The target is a dephospho-CoA kinase from a Gammaproteobacteria bacterium, an enzyme that catalyzes the last step of coenzyme A synthesis. The site is a largely helical surface with exposed hydrophobic side chains, bordered by loops and charged residues.

Target sequence, which may be a single domain of the protein: MQETQKTWSFLFVSKWTVVLTGGIGSGKSVVAAMFESLGVQIVEQDVISREVVMPGTNALSRIAEHFGSGVLNSDRSLNRENLRKKIFEDSEERRWLELLLHPLIGVRTMELVEQAKSPYVIVVNPLLRARSGSYDCVLVVDVPTEVQVQRIVERDGISTELAESMIASQIDRDARLAIADEVIENTASMDELNPIVERLHQKFLNQASRQAEQLTRFESQ

Starting design, a 64-residue minibinder: MTDEERQELIEEAREFLEENGYDPDDYMPFYDDLTDEQLVLAIIRILAKFFGMSPAKLLAILRS

The two are predicted to dock like this:
């Protein structure tokens, strides 16, 4: 009993977790950086998704075995563009890849959340499509679609048409707002965003403290 | 964890999914690739998802 409980405690320590999402061009990185400057640990799922398929991983080996070595660059890293082409309009291949990668990304995210030293953690997931029990709060960084287009065109130097296509491949703005517990409108200056972020930070600290108290009560019963 | 204990854990997780009407190969086709620690975490995530609760709450219930 005690050895089993010690093993579980080692492998499983929960933190109150905010998932931060928003459409392409919404400024998620700016908002995440503001929370980070307040001492909040940021876990970026885009970084994790690249990590789990780096050269030397079992996942990359399985991808190359499944799709052929042509999905590898000359330096043996994953050619993401080539992989994207192979799964384009092939739902079975996309599902195969999801089944391979989703558990790896999820476990690594959980490991990083458990290792975090801040009272709560923000997980950045730009691809969030629905509410999940894995997160305690959904924070959406929102801007009007025309602002998204403008920012993408300026940032990436691409056409308006391509920017609109990228936005259309994500869930629409109304659907994203419908899953939000909190929204930050990122059309304002940094001076206007700072107090908004600071107020949400205090709210999240309070909510994290309440969860910690509730979990202690469960464990002591 | 021994190889036998690890295989038993995977099999128990697969049986859980089957007993609840799910195909384990739609959820666990590559779990053999995980380390022992990753495997335990992945299984906890599956259980928490099916029970509709956070992993922290699931652990608290199991320890009570």
């Amino acid at each position: 009993m005690q050895e089993t409980q010690k093993t579980w405690s080692f492998l499983f320590v929960s933190k109150w977790t905010v998932v931060l999402t928003g459409g392409i061009g919404s400024g998620k990185s700016v908002v995440a950086a503001m929370f980070e400057s307040l001492g909040v640990q940021i876990v970026e799922q885009d970084v994790i998704s690249r990590e789990v398929v780096m050269p030397g991983t079992n996942a990359l080996s399985r991808i190359a075995e499944h799709f052929g070595s042509g999905v590898l660059n000359s330096d043996r890293s994953l050619n993401r563009e080539n992989l994207r082409k192979k799964i384009f309009e092939d739902s079975e291949e996309r599902r195969w890849l999801e089944l391979l990668l989703h558990p790896l990304i999820g476990v690594r995210t959980m490991e990083l959340v458990e290792q975090a030293k801040s009272p709560y953690v923000i997980v950045v997931n730009p691809l969030l499509r629905a509410r999940s029990g894995s997160y305690d709060c959904v924070l959406v960084v929102d801007v009007p679609t025309e602002v998204q287009v403008q920012r993408i065109v300026e940032r990436d130097g691409i056409s308006t048409e391509l920017a609109e296509s990228m936005i259309a491949s994500q869930i629409d703005r109304d659907a994203r707002l419908a899953i939000a517990d909190e929204v930050i409108e990122n059309t304002a200056s940094m001076d206007e965003l700072n107090p908004i972020v600071e107020r949400l930070h205090q709210k999240f600290l309070n909510q994290a403290s309440r969860q910690a108290e509730q979990l202690t009560r469960f464990e002591s019963q | 964890m021994t190889d036998e204990e690890r295989q038993e854990l995977i099999e128990e997780a697969r049986e859980f999914l089957e007993e609840n009407g799910y195909d384990p190969d739609d959820y666990m086709p590559f779990y053999d690739d995980l380390t022992d620690e990753q495997l335990v975490l992945a299984i906890i995530r599956i259980l928490a998802k099916f029970f509709g609760m956070s992993p922290a709450k699931l652990l608290a219930i199991l320890r009570s």

All structures and binding effects here are computed, and none has been tested experimentally.

At the start, binder Phe30 sits among target Arg62, Trp96, Leu99 and Leu100, with binder Asp26 and Asp33 forming salt bridges to target Arg95 and Arg62. The binder's second helix crosses target Val107 and Met110, and its third reaches target Phe12 and Ser14. Each candidate edits the binder and is compared with the parent, the best design so far.

## Candidate 1

With leucine in place of Arg45 and asparagine in place of Ser54, the model honestly looks like an improvement. Leu45, in the second helix, covers the same target Gly106, Val107 and Met110 as arginine, without bringing a charge to that nonpolar patch. The loop serine only grazes target Gly133, whereas Asn54 hydrogen-bonds to target Asp136 and the backbones of Lys15 and Gly133. Binder Pro55 and Lys57 also gain contact with target Ser134 and Leu215. Neither edit can be credited alone, and both carry forward.

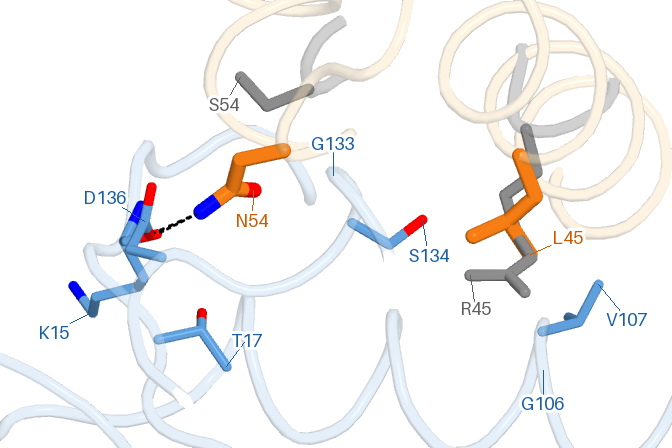
Leucine in place of Arg45 and asparagine in place of Ser54 near target Lys15, Val107 and Asp136, with old side chains gray, new ones orange and target residues blue. These views use one predicted model apiece and draw its polar contacts as dashes; only those that persist from model to model count as bonds in the text.

## Candidate 2

It would seem that alanine in place of Leu17, with serine in place of Ala56, leaves predicted affinity higher. Position 17, in the first helix, has no lasting target contact either way. In the third helix, Ala56 rests on target Ser14, while Ser56 lies against target Lys15 and hydrogen-bonds to its backbone and to Glu114. Binder Ala60 now meets target Ser14. The added hydroxyl is a plausible cause, though it is not isolated. Both edits join the parent.

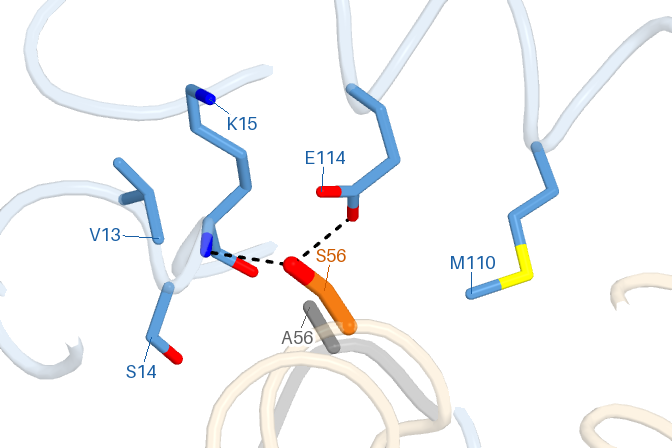
Serine in place of Ala56 beside target Ser14, Lys15 and Glu114.

## Candidate 3

Checked in silico, histidine in place of Pro55 looks like a major downgrade. Pro55 begins the third helix against target Met110 and Ser134, and with histidine the binder has no reliable placement. A compact, rigid ring probably suits this spot better than a larger polar one. Proline stays.

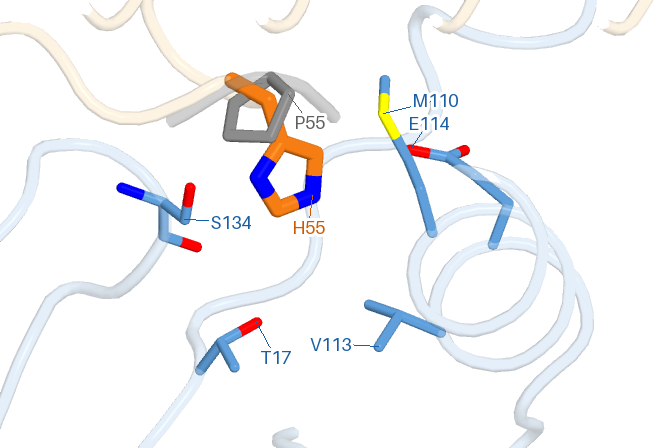
Histidine in place of Pro55 near target Met110 and Ser134.

## Candidate 4

The bottom line on methionine in place of Leu45 and arginine in place of Lys49 is much poorer predicted binding. In the parent's second helix, Leu45 covers the patch around target Val107 and Lys49 only brushes target Ser134. Both edits keep the general chemistry, yet no convincing complex emerges, and the contacts do not say why. Neither is kept.

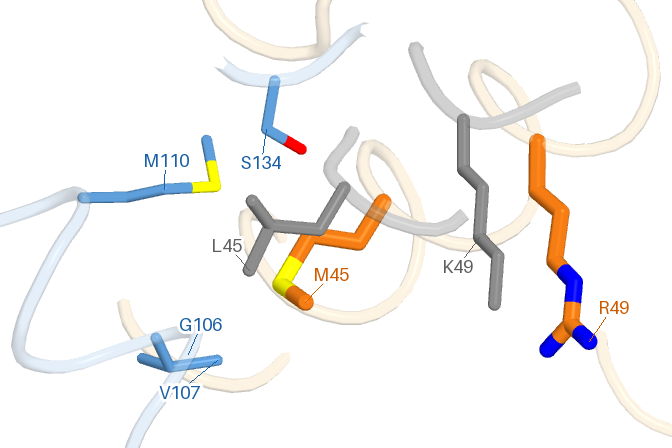
Methionine in place of Leu45 and arginine in place of Lys49 near target Val107, Met110 and Ser134.

## Candidate 5

With proline in place of Asp33, the interface is predicted to become weaker. This loop aspartate lies against target Asn58 and Arg62 and pairs with the arginine's charge. Proline touches target Asn58 and Leu104 but cannot form a salt bridge. Binder Asp32 takes over that pairing and binder Leu34 reaches target Leu104, apparently without making up the loss. The parent stands.

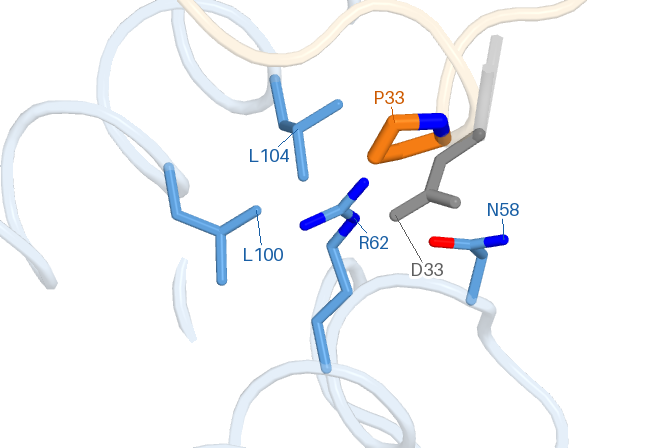
Proline in place of Asp33 among target Asn58, Arg62 and Leu104.

## Candidate 6

When histidine goes in place of Met53, modeled contact with the target weakens sharply. This loop methionine scarcely meets target Gly133 and Ser134, yet the candidate finds no dependable binding position. So light a contact explains little, though methionine may support the loop that presents binder Asn54. The edit is dropped.

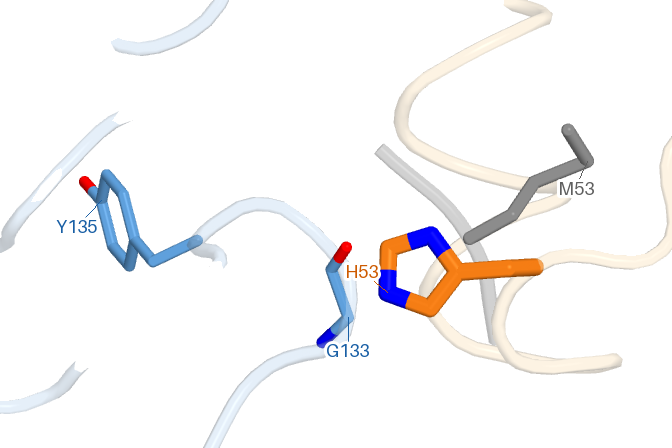
Histidine in place of Met53 near target Gly133 and Tyr135.

## Candidate 7

Leucine in place of Ile46 honestly looks like a step forward in the model. Neither side chain at this second-helix position holds a contact with the target. Elsewhere, binder Tyr31 settles onto target Pro103, and binder Asp33 stops packing against target Asn58 and Arg62 while keeping its salt bridge. The effect is presumably indirect, perhaps through the binder's own packing. This becomes the parent.

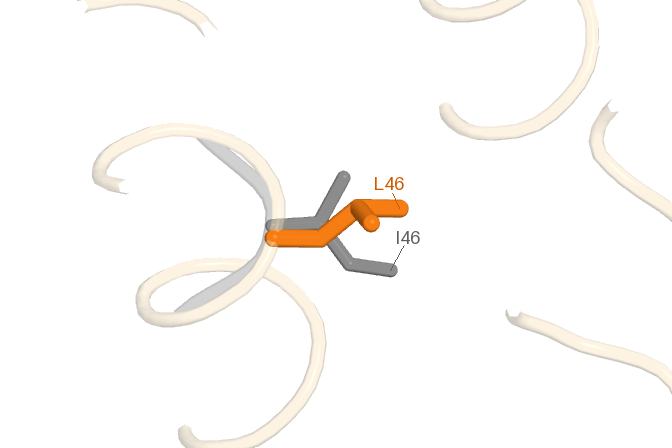
Leucine in place of Ile46, with no target residue close enough to draw.

## Candidate 8

It would seem that glutamate in place of Phe30 leaves predicted affinity far lower. The phenyl ring reaches from a binder loop to target Arg62, Trp96, Leu99 and Leu100, and with glutamate the complex is no longer credibly modeled. Despite the nearby arginine, this mostly hydrophobic cluster is likely a poor home for a carboxylate. Phenylalanine remains.

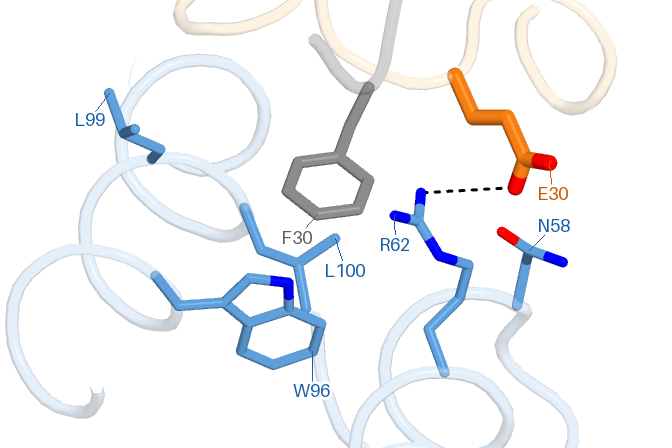
Glutamate in place of Phe30 among target Arg62, Trp96, Leu99 and Leu100.

## Candidate 9

In silico, proline in place of Leu59 with leucine in place of Ala60 looks like a severe downgrade. The parent's Leu59 lies on target Met110 and Glu114, and its Ala60 on target Ser14. Here the binder moves, with Pro59 on target Leu11 and Leu60 just reaching target Trp8. Binder Asn54 and Ser56 lose their bonds to the target Lys15 backbone. Proline may distort the third helix, though either edit could be responsible. Both are discarded.

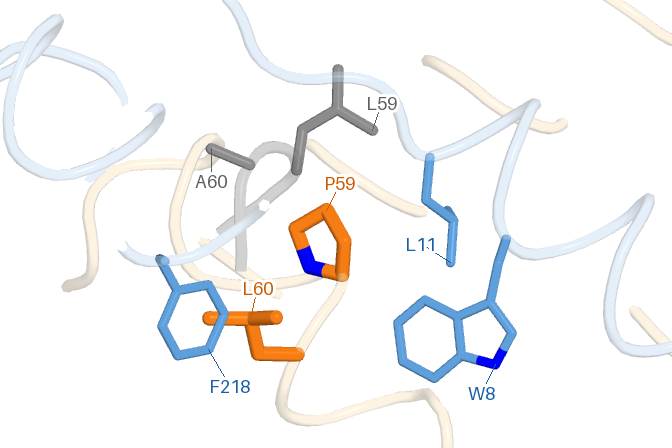
Proline in place of Leu59 and leucine in place of Ala60 near target Trp8, Leu11 and Phe218, with the old binder laid onto the new pose.

## Candidate 10

For valine in place of Ala42 and glycine in place of Ser56, the bottom line is far poorer computed binding. Ala42, in the second helix, only skims target Val107, while Ser56 bonds to target Lys15 and Glu114. The edited binder has no trustworthy placement. Glycine removes the hydroxyl and may loosen the helix, but valine could also contribute. The parent is unchanged.

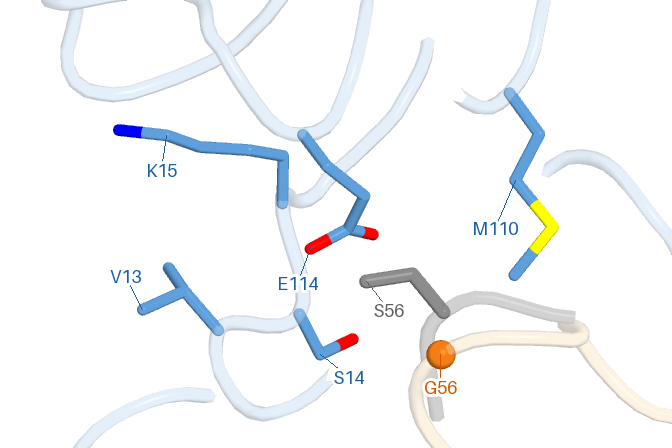
Glycine in place of Ser56 beside target Lys15 and Glu114.

## Candidate 11

With valine in place of Asp25 and glutamate in place of Ser56, the interface is expected to become much weaker. Loop residue Asp25 is marginal to target Arg95 and Leu99. Glu56 would put a negative charge where serine bonds to target Glu114. Repulsion could explain why no clear complex forms, although the edits are not separated. Neither carries forward.

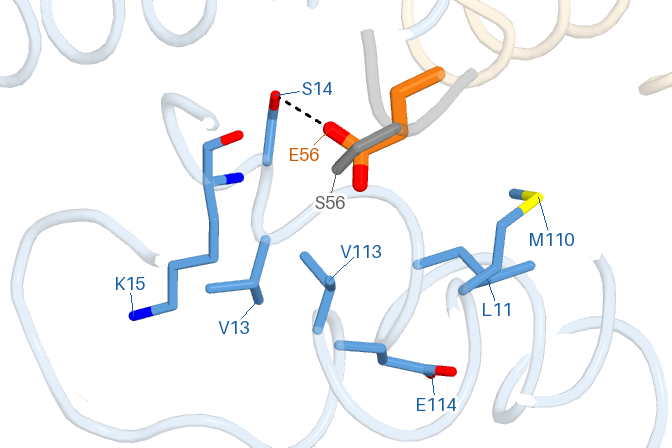
Glutamate in place of Ser56 near target Lys15, Met110 and Glu114.

## Candidate 12

When glutamate goes in place of Lys57, predicted contact weakens greatly. Lysine reaches from the third helix to target Leu215, while glutamate holds no target contact. The binder shifts toward target Trp8, separating binder Asn54 from target Lys15 and Asp136, and binder Pro55 from target Met110. Either lysine's long hydrocarbon stem or its charge may matter. Lysine stays.

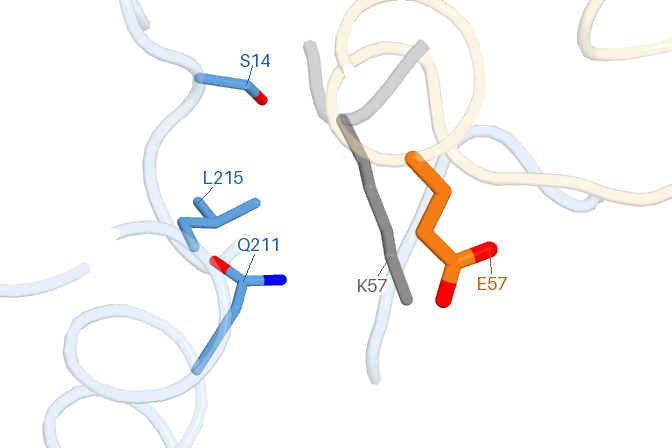
Glutamate in place of Lys57 near target Ser14, Gln211 and Leu215.

## Candidate 13

Glutamine in place of Leu45 with isoleucine in place of Lys57 honestly looks like a long step backward in the model. The parent's contacts here are with target Gly106, Val107, Met110 and Leu215, and the candidate cannot be placed with confidence. Polarity alone is an incomplete explanation at position 45, where arginine holds a pose and methionine appears in a candidate that does not. Isoleucine's shorter reach may contribute. Both edits are dropped.

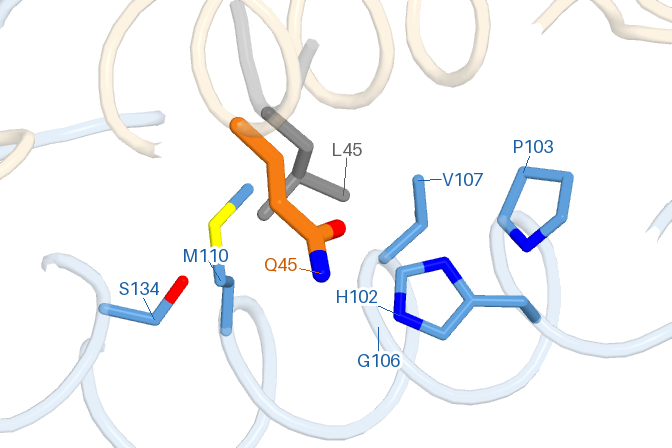
Glutamine in place of Leu45 near target Gly106, Val107 and Met110.

## Candidate 14

It would seem that isoleucine in place of Leu59 leaves predicted affinity much lower. Isoleucine keeps target Met110 but trades Glu114 for Leu11, and binder Asn54 and Ser56 lose their bonds to the target Lys15 backbone. The two side chains are equal in size, so shape is the likely issue: branching next to the backbone may unsettle the third helix. Leucine is retained.

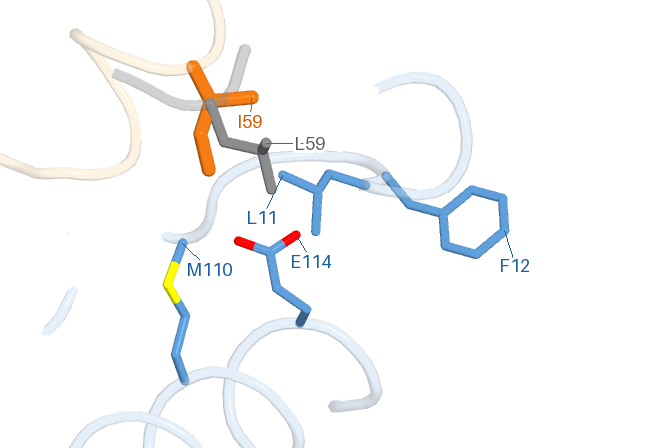
Isoleucine in place of Leu59 among target Leu11, Met110 and Glu114.

## Candidate 15

Checked computationally, arginine in place of Ser56 looks like a steep downgrade. Arginine still bonds to the target Lys15 backbone and gains a salt bridge to target Asp136, but serine's bond to target Glu114 is gone. The binder moves, and its Asn54 loses target Lys15, Gly133 and Asp136. The long side chain appears to win its salt bridge at the neighbor's expense. Serine stays.

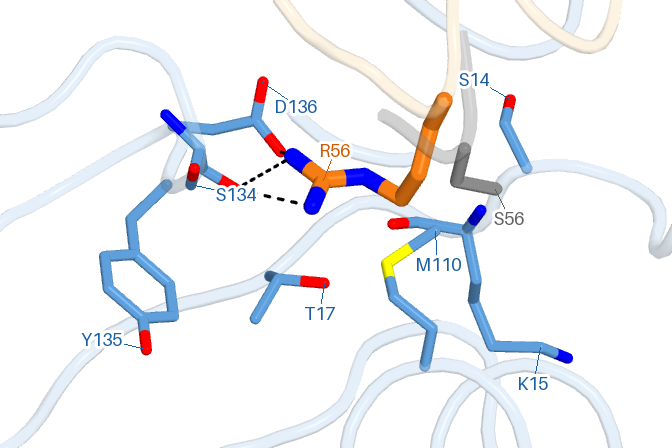
Arginine in place of Ser56 near target Ser14, Lys15 and Asp136.

## Candidate 16

The bottom line on tyrosine in place of Ala60 is poorer predicted binding. Alanine rests on target Ser14, whereas tyrosine also reaches target Val13 and Leu215 and hydrogen-bonds to target Glu219. Binder Lys57 adds a backbone hydrogen bond with target Ser14. These gains do not explain the decline, though the ring may be awkward to accommodate. The parent keeps alanine.

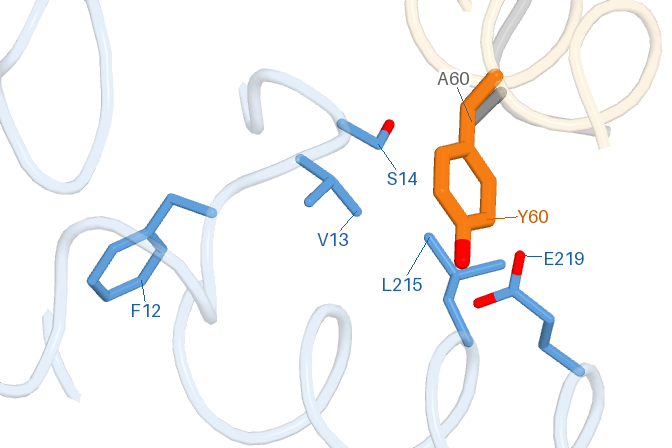
Tyrosine in place of Ala60 near target Val13, Ser14, Leu215 and Glu219.

## Candidate 17

With glutamate in place of Asp26 and tyrosine in place of Met53, the modeled interface becomes far weaker. Asp26's salt bridge to target Arg95 gives way to a backbone hydrogen bond, and Tyr53, like methionine, hardly meets target Gly133 and Ser134. The binder shifts, and its Asn54 and Ser56 release the target Lys15 backbone. Together with histidine's result, this suggests that rings suit position 53 poorly, though Glu26 may share the blame. Neither edit is kept.

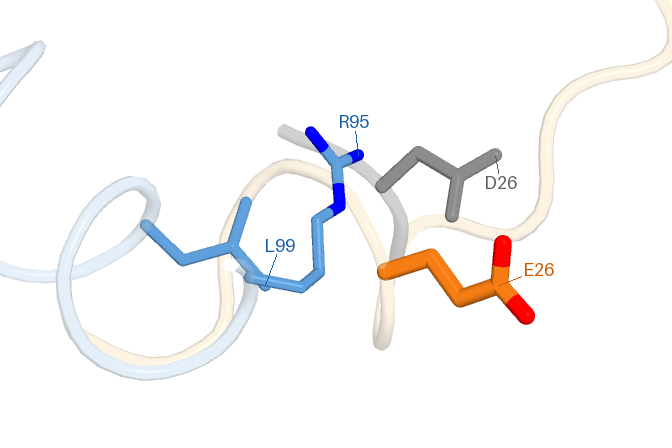
Glutamate in place of Asp26 beside target Arg95 and Leu99.

## Candidate 18

When arginine goes in place of Ile44 and valine in place of Leu59, predicted contact weakens substantially. Ile44, in the second helix, only grazes target Met110, while arginine lies on target Leu11 and Met110 and forms a salt bridge with Glu114. Val59 leaves target Met110 and Glu114 for Leu11, Phe12 and Phe218. The binder is displaced, costing its Asn54 the bond to target Lys15 and its Pro55 the contacts with target Met110 and Ser134. Valine branches as isoleucine does and may act similarly, but it is not tested alone. The parent stands.

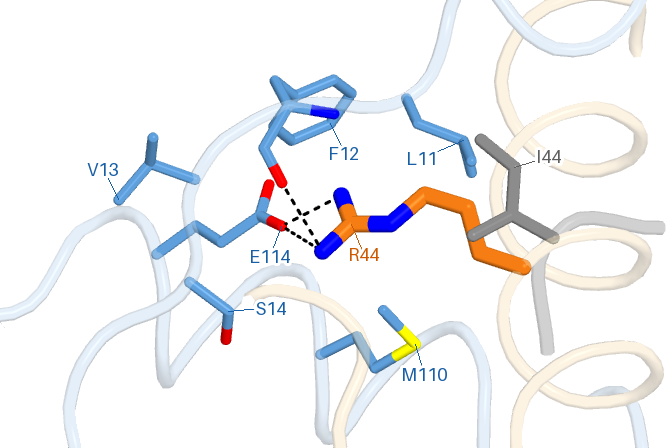
Arginine in place of Ile44 near target Leu11, Met110 and Glu114.

## The overall best

Candidate 7 is the best design, predicted to be far better than the start and with a confidently modeled interface. It carries alanine in place of Leu17, leucine in place of Arg45 and of Ile46, asparagine in place of Ser54, and serine in place of Ala56.

Final sequence: MTDEERQELIEEAREFAEENGYDPDDYMPFYDDLTDEQLVLAIILLLAKFFGMNPSKLLAILRS

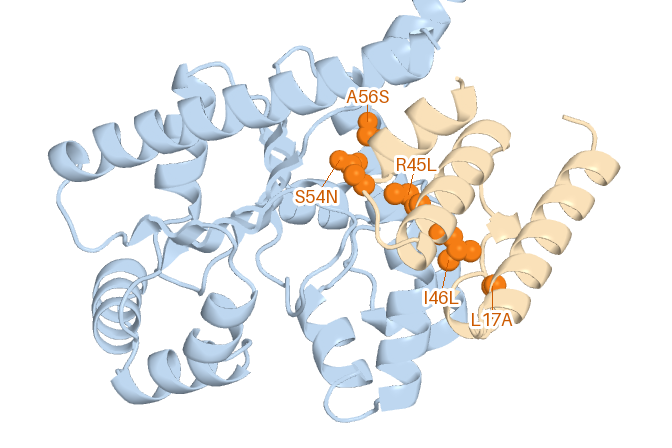
The final complex, with the target pale blue, the binder pale orange and side chains that differ from the start as orange spheres.

## What the target wants

The predictions favor hydrophobic cover for the target's helices: binder Phe30 against target Trp96, Leu99 and Leu100, and binder Leu41 and Leu45 over target Val107 and Met110. Binder Pro55 and Leu59 also meet target Met110, where shape seems as important as hydrophobicity. At the edges, they favor binder Asp26 and Asp33 facing target Arg95 and Arg62, and binder Lys57 along target Leu215.

They also favor compact, neutral hydrogen-bonding side chains at binder positions 54 and 56. In the final model, Asn54 engages target Lys15, Thr17, Gly133 and Asp136, and Ser56 links target Lys15 and Glu114. Bonds to the target Lys15 backbone are repeatedly lost in candidates that fare much worse. Away from the interface, Met53 and Leu46 seem to help the binder indirectly.

In the binder, the models argue against negative charge at positions 30 and 57, proline at 33, rings at 53 and 60, histidine at 55, long charged side chains at 56, and branching next to the backbone at 59. An added salt bridge is not predicted to pay when it displaces the hydrogen bonds around it.